Biochemist: The target is an ACT domain protein from Blastomonas, possibly just one domain of it, and the binder is a nanobody. Both are numbered sequentially, without an antibody numbering scheme.

Target: MSCENWRFEVEAMIDPQSLLRVLGYFAQRSVVPDALQMRVGDDKMTISLTVSDLARAHALIVAAKLEQIVLVQSVRLDELEQTERERAAA

Starting nanobody: QVQLQESGGGLVQPGGSLRLSCAASGRDFSIVAASWFRQAPGKEREFVATADLIDGSTFYADSVQGRFTVSRDNAKNTVYLQMNSLKPEDTAVYYCAILAREGGLVSRVYWGQGTQVTVSS

Predicted complex (target, then binder):
Amino acid sequence: MSCENWRFEVEAMIDPQSLLRVLGYFAQRSVVPDALQMRVGDDKMTISLTVSDLARAHALIVAAKLEQIVLVQSVRLDELEQTERERAAA
Amino acid sequence: QVQLQESGGGLVQPGGSLRLSCAASGRDFSIVAASWFRQAPGKEREFVATADLIDGSTFYADSVQGRFTVSRDNAKNTVYLQMNSLKPEDTAVYYCAILAREGGLVSRVYWGQGTQVTVSS
Repeated sequence: MSCENWRFEVEAMIDPQSLLRVLGYFAQRSVVPDALQMRVGDDKMTISLTVSDLARAHALIVAAKLEQIVLVQSVRLDELEQTERERAAA
Repeated sequence: QVQLQESGGGLVQPGGSLRLSCAASGRDFSIVAASWFRQAPGKEREFVATADLIDGSTFYADSVQGRFTVSRDNAKNTVYLQMNSLKPEDTAVYYCAILAREGGLVSRVYWGQGTQVTVSS
């Protein structure tokens, strides 16, 4: 089983609960993201999370579950090389 | 972009078999992972099976381990769920989700519309 590093790009409704619900899911799985950025745009929030050492099949499960959160509009995954993960975390 | 069409559901007797299909169409993508979920009436959508289509690893929910198998047809951009030894407890709407790589290392999740599986004694 291979493990990769990932950046999850989550677009969500502008709502005080959006970040909390996304982070809560990772907490339920006992996963601590390596990095977190959140930006509020005109019509949506963007939540970017970097996660290391996650198998591709499990990354899909995570993304699919995040999309089931009612406040989440879309989820995109970027597969990262180790160097990109270290730079993103800095 | 990518559209999914699920098929293969239906009514089957306990102990029977079904094969679900999840066919992906679109331009400039490859399927890198696939998962199956199911939702029975009044219940939350639950994980059934997942596969890494690059390294071939698979994982199954305990309730289906040994009875269900995920596979793919690379030439057709199609993922399958072979369901054997079906039980009434397997009755649900089944959904496929795929991770599609669309240029570079960017990937997106796509969901199928769901297909009903009914196991009736």

Where is the site?

Structural biologist: It spans the target's helix from R56 to Q68, strand residues W6 and V75 to E79, and the N-terminus. All structures here are predicted, and the binding changes are calculated from them rather than measured. Each mutant is compared with the template, the best design so far.

Biochemist: What does A97→L/L105→M/R108→L do in the nanobody's CDR3?

Structural biologist: It is expected to hurt. L97 reaches target L60 and A64, L108 rests on target R76, and M105 keeps the backbone hydrogen bond to target E79. Despite the added packing, framework R45 loses its hydrogen bond to target K65. No single replacement can be blamed.

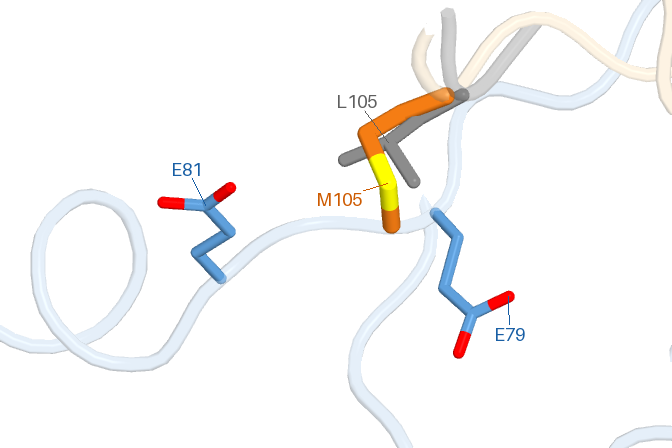
L105→M beside target E79 and E81, with the old side chain gray, the new one orange and target residues blue. These views use one predicted model apiece and draw its polar contacts as dashes; the text goes by what most predictions agree on, which may be fewer bonds.

Biochemist: And V109→F, also in CDR3?

Structural biologist: That is a far poorer predicted binder. Valine lies against target L60 and E67, whereas phenylalanine finds no lasting contact. The nanobody shifts, losing hydrogen bonds to target A57 and K65, which suggests the ring is too bulky.

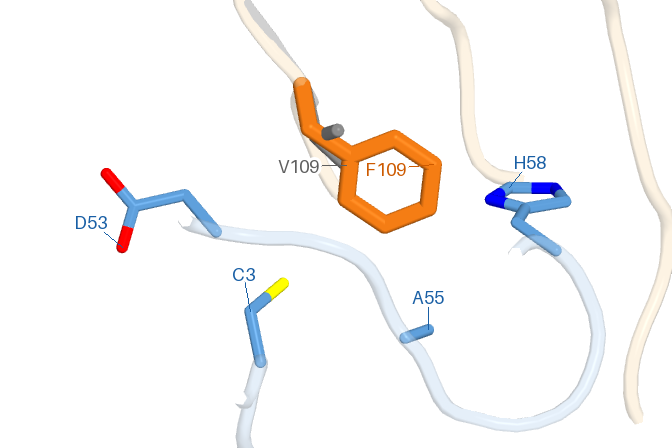
V109→F in superimposed designs, with target C3, D53, A55 and H58.

Biochemist: How about L105→G/V106→I/S107→I?

Structural biologist: The calculation disfavors it. I106 still meets target R76, and I107 adds packing to the backbone bond with target L77. G105, however, gives up both the packing and the hydrogen bond at target E79. The separate effects are unresolved.

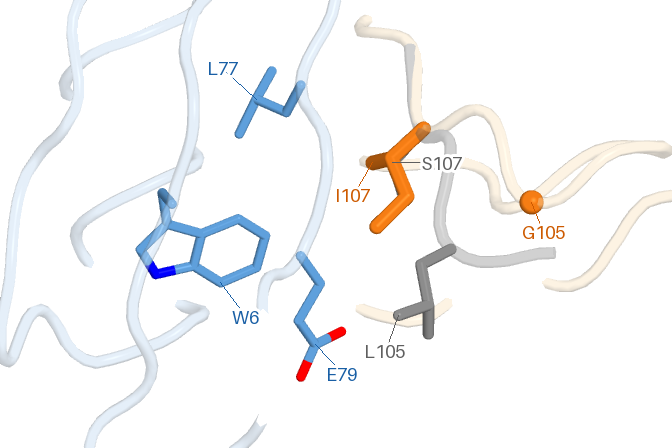
S107→I and L105→G with target W6, L77 and E79.

Biochemist: What about A33→T/S57→M, in CDR1 and CDR2?

Structural biologist: The pair is expected to hurt badly, and no reliable binding arrangement emerges. In the template, A33 nestles against target R56 and L60, while S57 only grazes target M1. A branched threonine may crowd the helix, although methionine could also contribute.

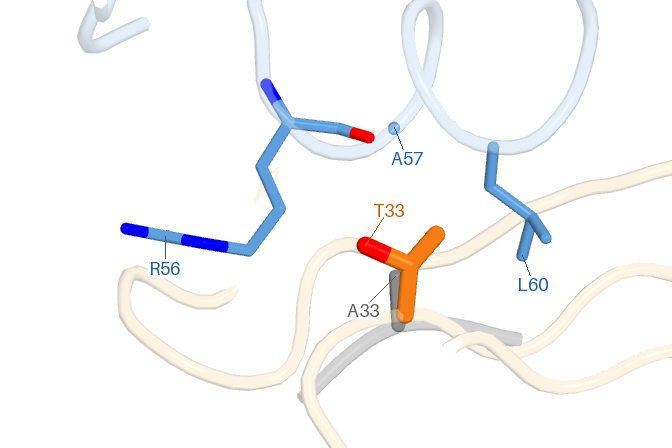
A33→T overlaid on the template's pose, with target R56, A57 and L60.

Biochemist: And A33→L/L105→E?

Structural biologist: It is strongly disfavored. The binder moves: L33 meets target H58 instead of R56 and L60, and E105 leaves target E79 to brush S30. Crowding at binder position 33 is again plausible, as is repulsion between the glutamates.

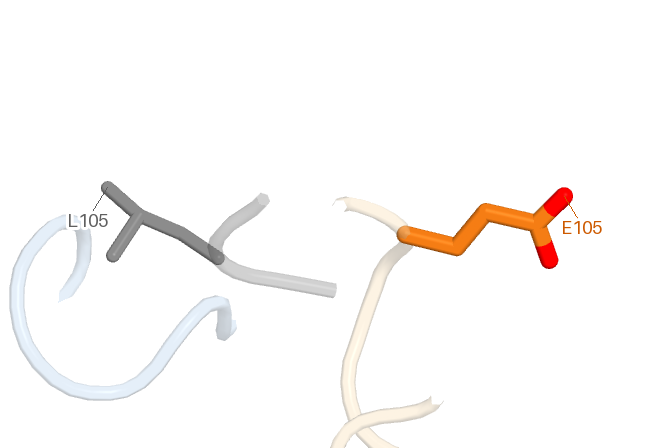
L105→E in superimposed designs.

Biochemist: What does F59→H do in CDR2?

Structural biologist: It makes a much poorer predicted binder, with no dependable placement. F59 lies against target H58, and the smaller, more polar histidine probably cannot supply the same packing.

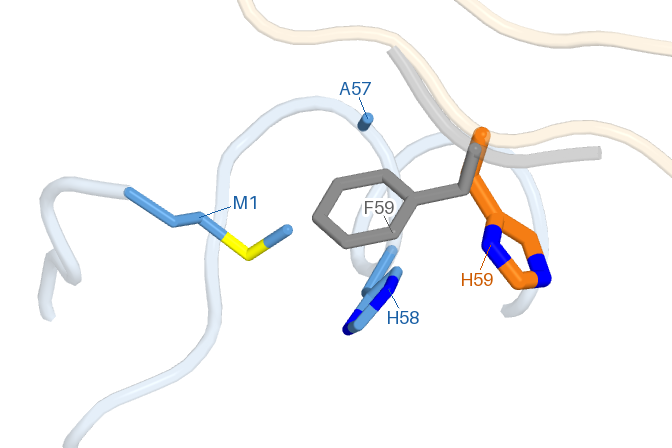
F59→H with target M1, A57 and H58.

Biochemist: And A34→L/T50→V/F59→K?

Structural biologist: The calculation strongly disfavors it, and the nanobody docks differently. V50 still touches target A57 and I61 but lacks the hydroxyl that bonds to the A57 backbone. K59 loses the ring's packing on target H58, while binder position 34 stays peripheral. Either loss could matter.

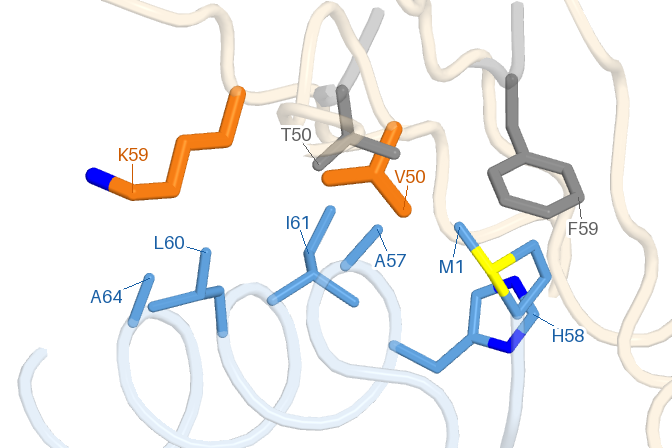
T50→V and F59→K with target M1, A57, H58, L60, I61 and A64.

Biochemist: How does I31→E/S35→A fare in CDR1?

Structural biologist: It is expected to help, and it becomes the template. Binder position 31 has no consistent contact before or after. A35 sits on target L60 as serine does, and a methyl group may suit that leucine better than a hydroxyl, though neither replacement is isolated. Binder V109 loses contact with target E67.

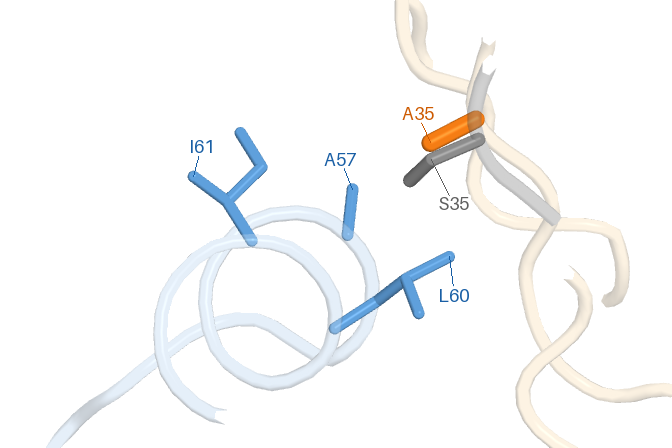
S35→A with target A57, L60 and I61.

Biochemist: What about L99→T in CDR3?

Structural biologist: This mutant is a far poorer predicted binder and cannot be placed reliably. L99 bridges target L60 and L77, helix to strand. Threonine is probably too short and polar for that role.

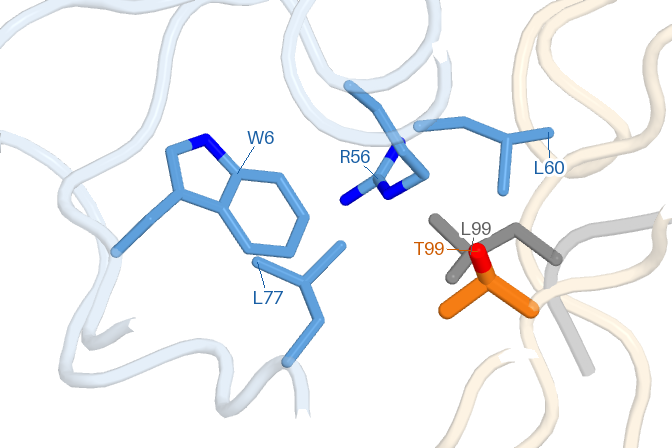
L99→T with target W6, R56, L60 and L77.

Biochemist: And S107→P/R108→K/V109→A?

Structural biologist: It is expected to hurt greatly, leaving the docking uncertain. Proline lacks an amide hydrogen and could disrupt the backbone pairing of S107 with target L77. Alanine offers target L60 less surface than valine, and lysine keeps a positive charge that could repel target R76. These remain inferences.

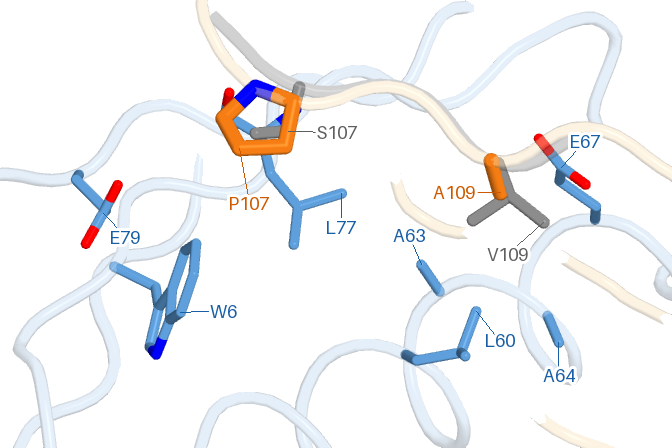
V109→A and S107→P overlaid on the template's pose, with target W6, L60, A63, A64, E67, L77 and E79.

Biochemist: What happens with L99→F?

Structural biologist: It is heavily disfavored, with no trustworthy pose. Since threonine also fares badly, the space between target L60 and L77 seems to need leucine's size and shape as well as its hydrophobicity.

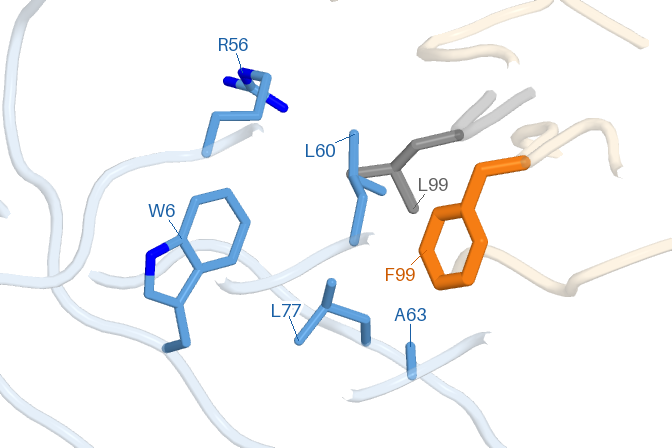
L99→F with target W6, R56, L60, A63 and L77.

Biochemist: And I54→G/R108→V/V109→L?

Structural biologist: That gives a much poorer predicted binder, without a convincing arrangement. It removes the isoleucine lying on target R56 and the like charge beside target R76, and enlarges the side chain at target L60. Crowding at binder position 109 is one possible cause.

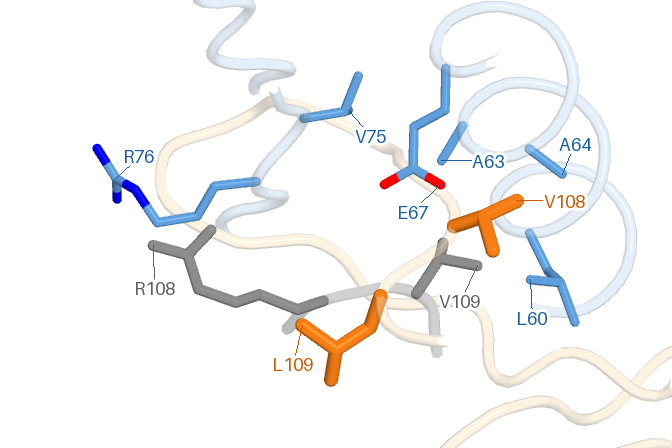
V109→L and R108→V overlaid on the template's pose, with target L60, A63, A64, E67, V75 and R76.

Biochemist: What does I54→G do alone?

Structural biologist: Predicted binding is about unchanged, so the template stays. This CDR2 position now only skims target R56, and binder A33 loses contact with it too. That packing seems dispensable, which points to the CDR3 replacements in the previous mutant.

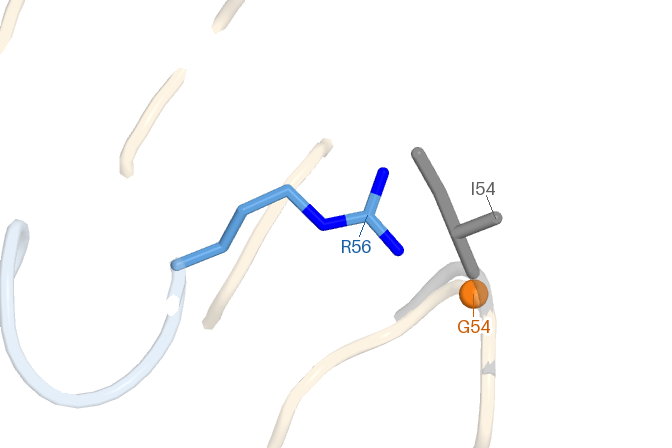
I54→G with target R56.

Biochemist: And I54→V/S107→I?

Structural biologist: The calculation disfavors it sharply. V54 retains contact with target R56. I107 keeps the backbone bond and adds packing against target W6, L77 and E79, but binder L105 and V106 let go of target E79 and R76. The branched isoleucine may unsettle its neighbors.

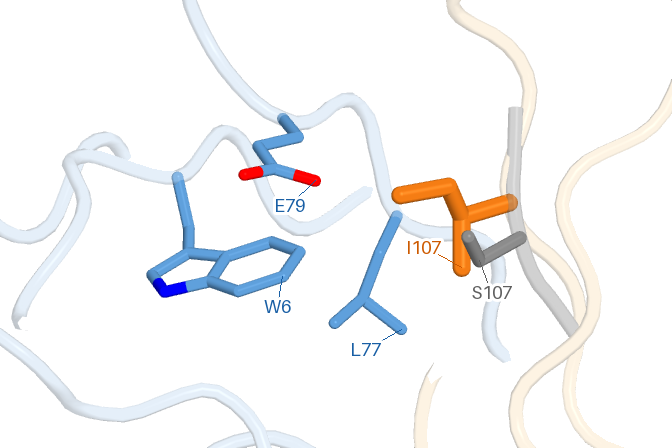
S107→I with target W6, L77 and E79.

Biochemist: How about V109→Y?

Structural biologist: It is expected to hurt severely, and the binder has no clear placement. As with phenylalanine, an aromatic ring appears too large for valine's spot beside target L60.

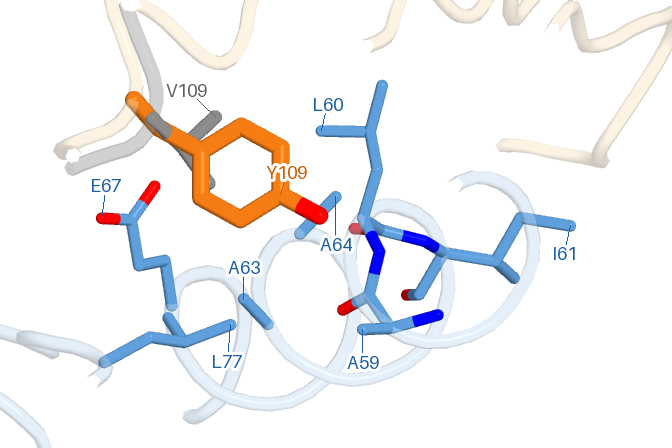
V109→Y overlaid on the template's pose, with target A59, L60, I61, A63, A64, E67 and L77.

Biochemist: And I54→L?

Structural biologist: The calculation is essentially indifferent, and isoleucine stays. Leucine leans on target R56 in the same way, consistent with a tolerant position.

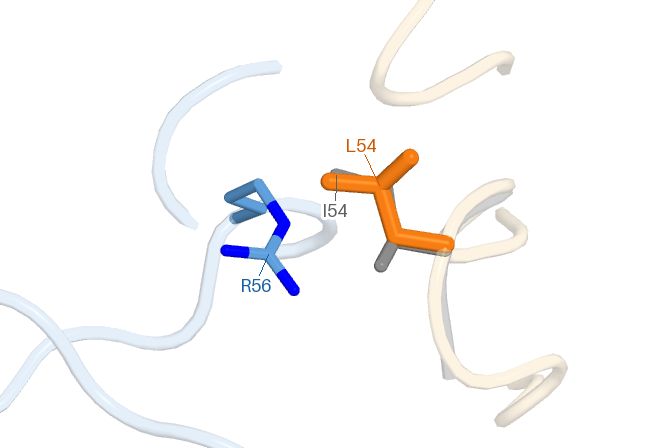
I54→L with target R56.

Biochemist: What about V32→L in CDR1?

Structural biologist: It is a better predicted binder and becomes the template. Valine presses on target R56, whereas leucine lightly touches target W6, R56 and E79. Binder R101 no longer sits near target R56, perhaps easing repulsion, but binder F59 loses packing on target A57 and H58. The contacts do not clearly explain the gain.

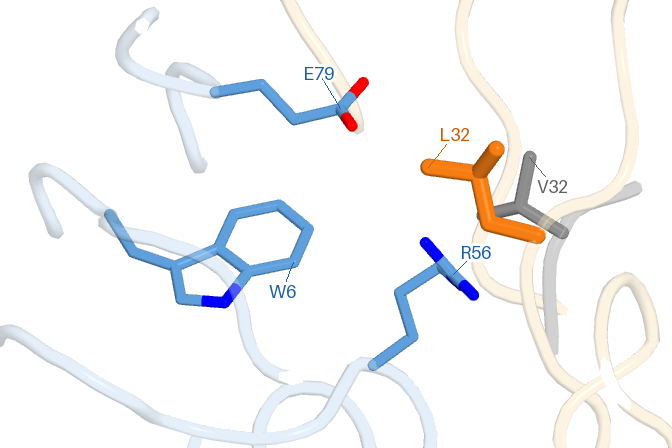
V32→L with target W6, R56 and E79.

Biochemist: And A51→V/L105→F/S107→F?

Structural biologist: The calculation favors it, and all three are kept. F107 preserves the backbone bond to target L77 and adds packing on E79. F105 loses its backbone bond to target E79, and V51 in CDR2 stays marginal. Binder L32 settles against target W6 and R56, and binder R45 bonds to target K65, while binder T50 loses its hydrogen bond and R101 its salt bridge. The new contacts may outweigh the losses, but no one replacement earns the credit.

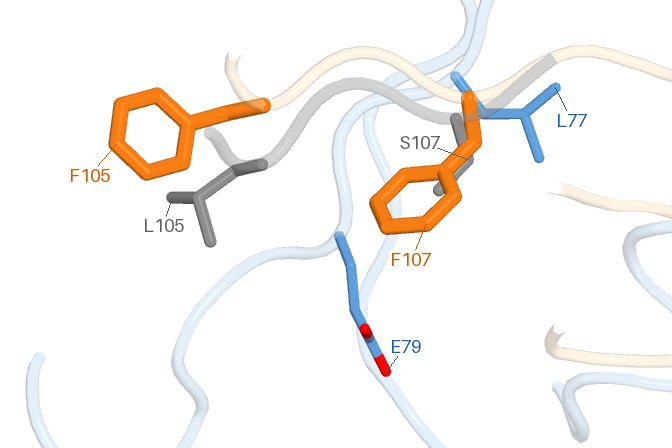
S107→F and L105→F with target L77 and E79.

Biochemist: Which design is best overall?

Structural biologist: The one carrying I31→E/V32→L/S35→A/A51→V/L105→F/S107→F. It is a far better predicted binder than the start, with a confidently modelled interface.

Final nanobody: QVQLQESGGGLVQPGGSLRLSCAASGRDFSELAAAWFRQAPGKEREFVATVDLIDGSTFYADSVQGRFTVSRDNAKNTVYLQMNSLKPEDTAVYYCAILAREGGFVFRVYWGQGTQVTVSS

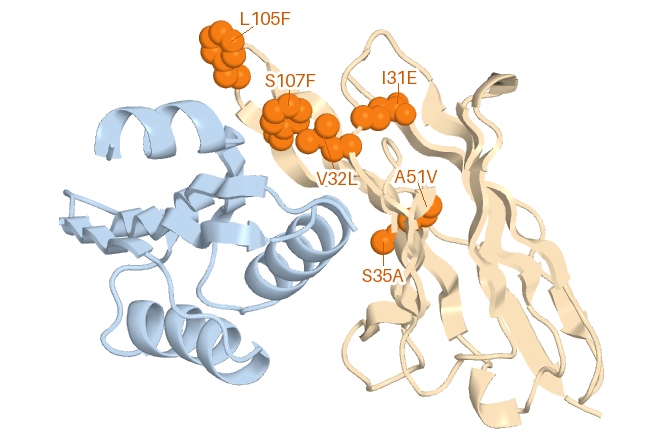
The whole final complex, with the target pale blue, the binder pale orange and side chains that differ from the start as orange spheres.

Biochemist: So what does this target want from a binder?

Structural biologist: The predictions favor closely fitted nonpolar side chains along the target helix: small A33 and A35 on target L60, L99 bridging to target W6 and L77, a compact V109, and F59 against target H58 and I61. Framework F37, F47 and W111 cover more of that helix. Around target R56, they favor binder L32, with D52 and D55 supplying salt bridges, while position 54 is forgiving.

Along the target strand, the favored design pairs the backbone of F107 with target L77 and forms a salt bridge from E102 to target R76. The backbone bond at binder position 105 can be spared in that setting.

The predictions argue against aromatic rings at binder position 109, threonine or phenylalanine at 99, and histidine at 59. Larger residues at 33 and isoleucine or proline at 107 are also suspect, though they appear only alongside other replacements.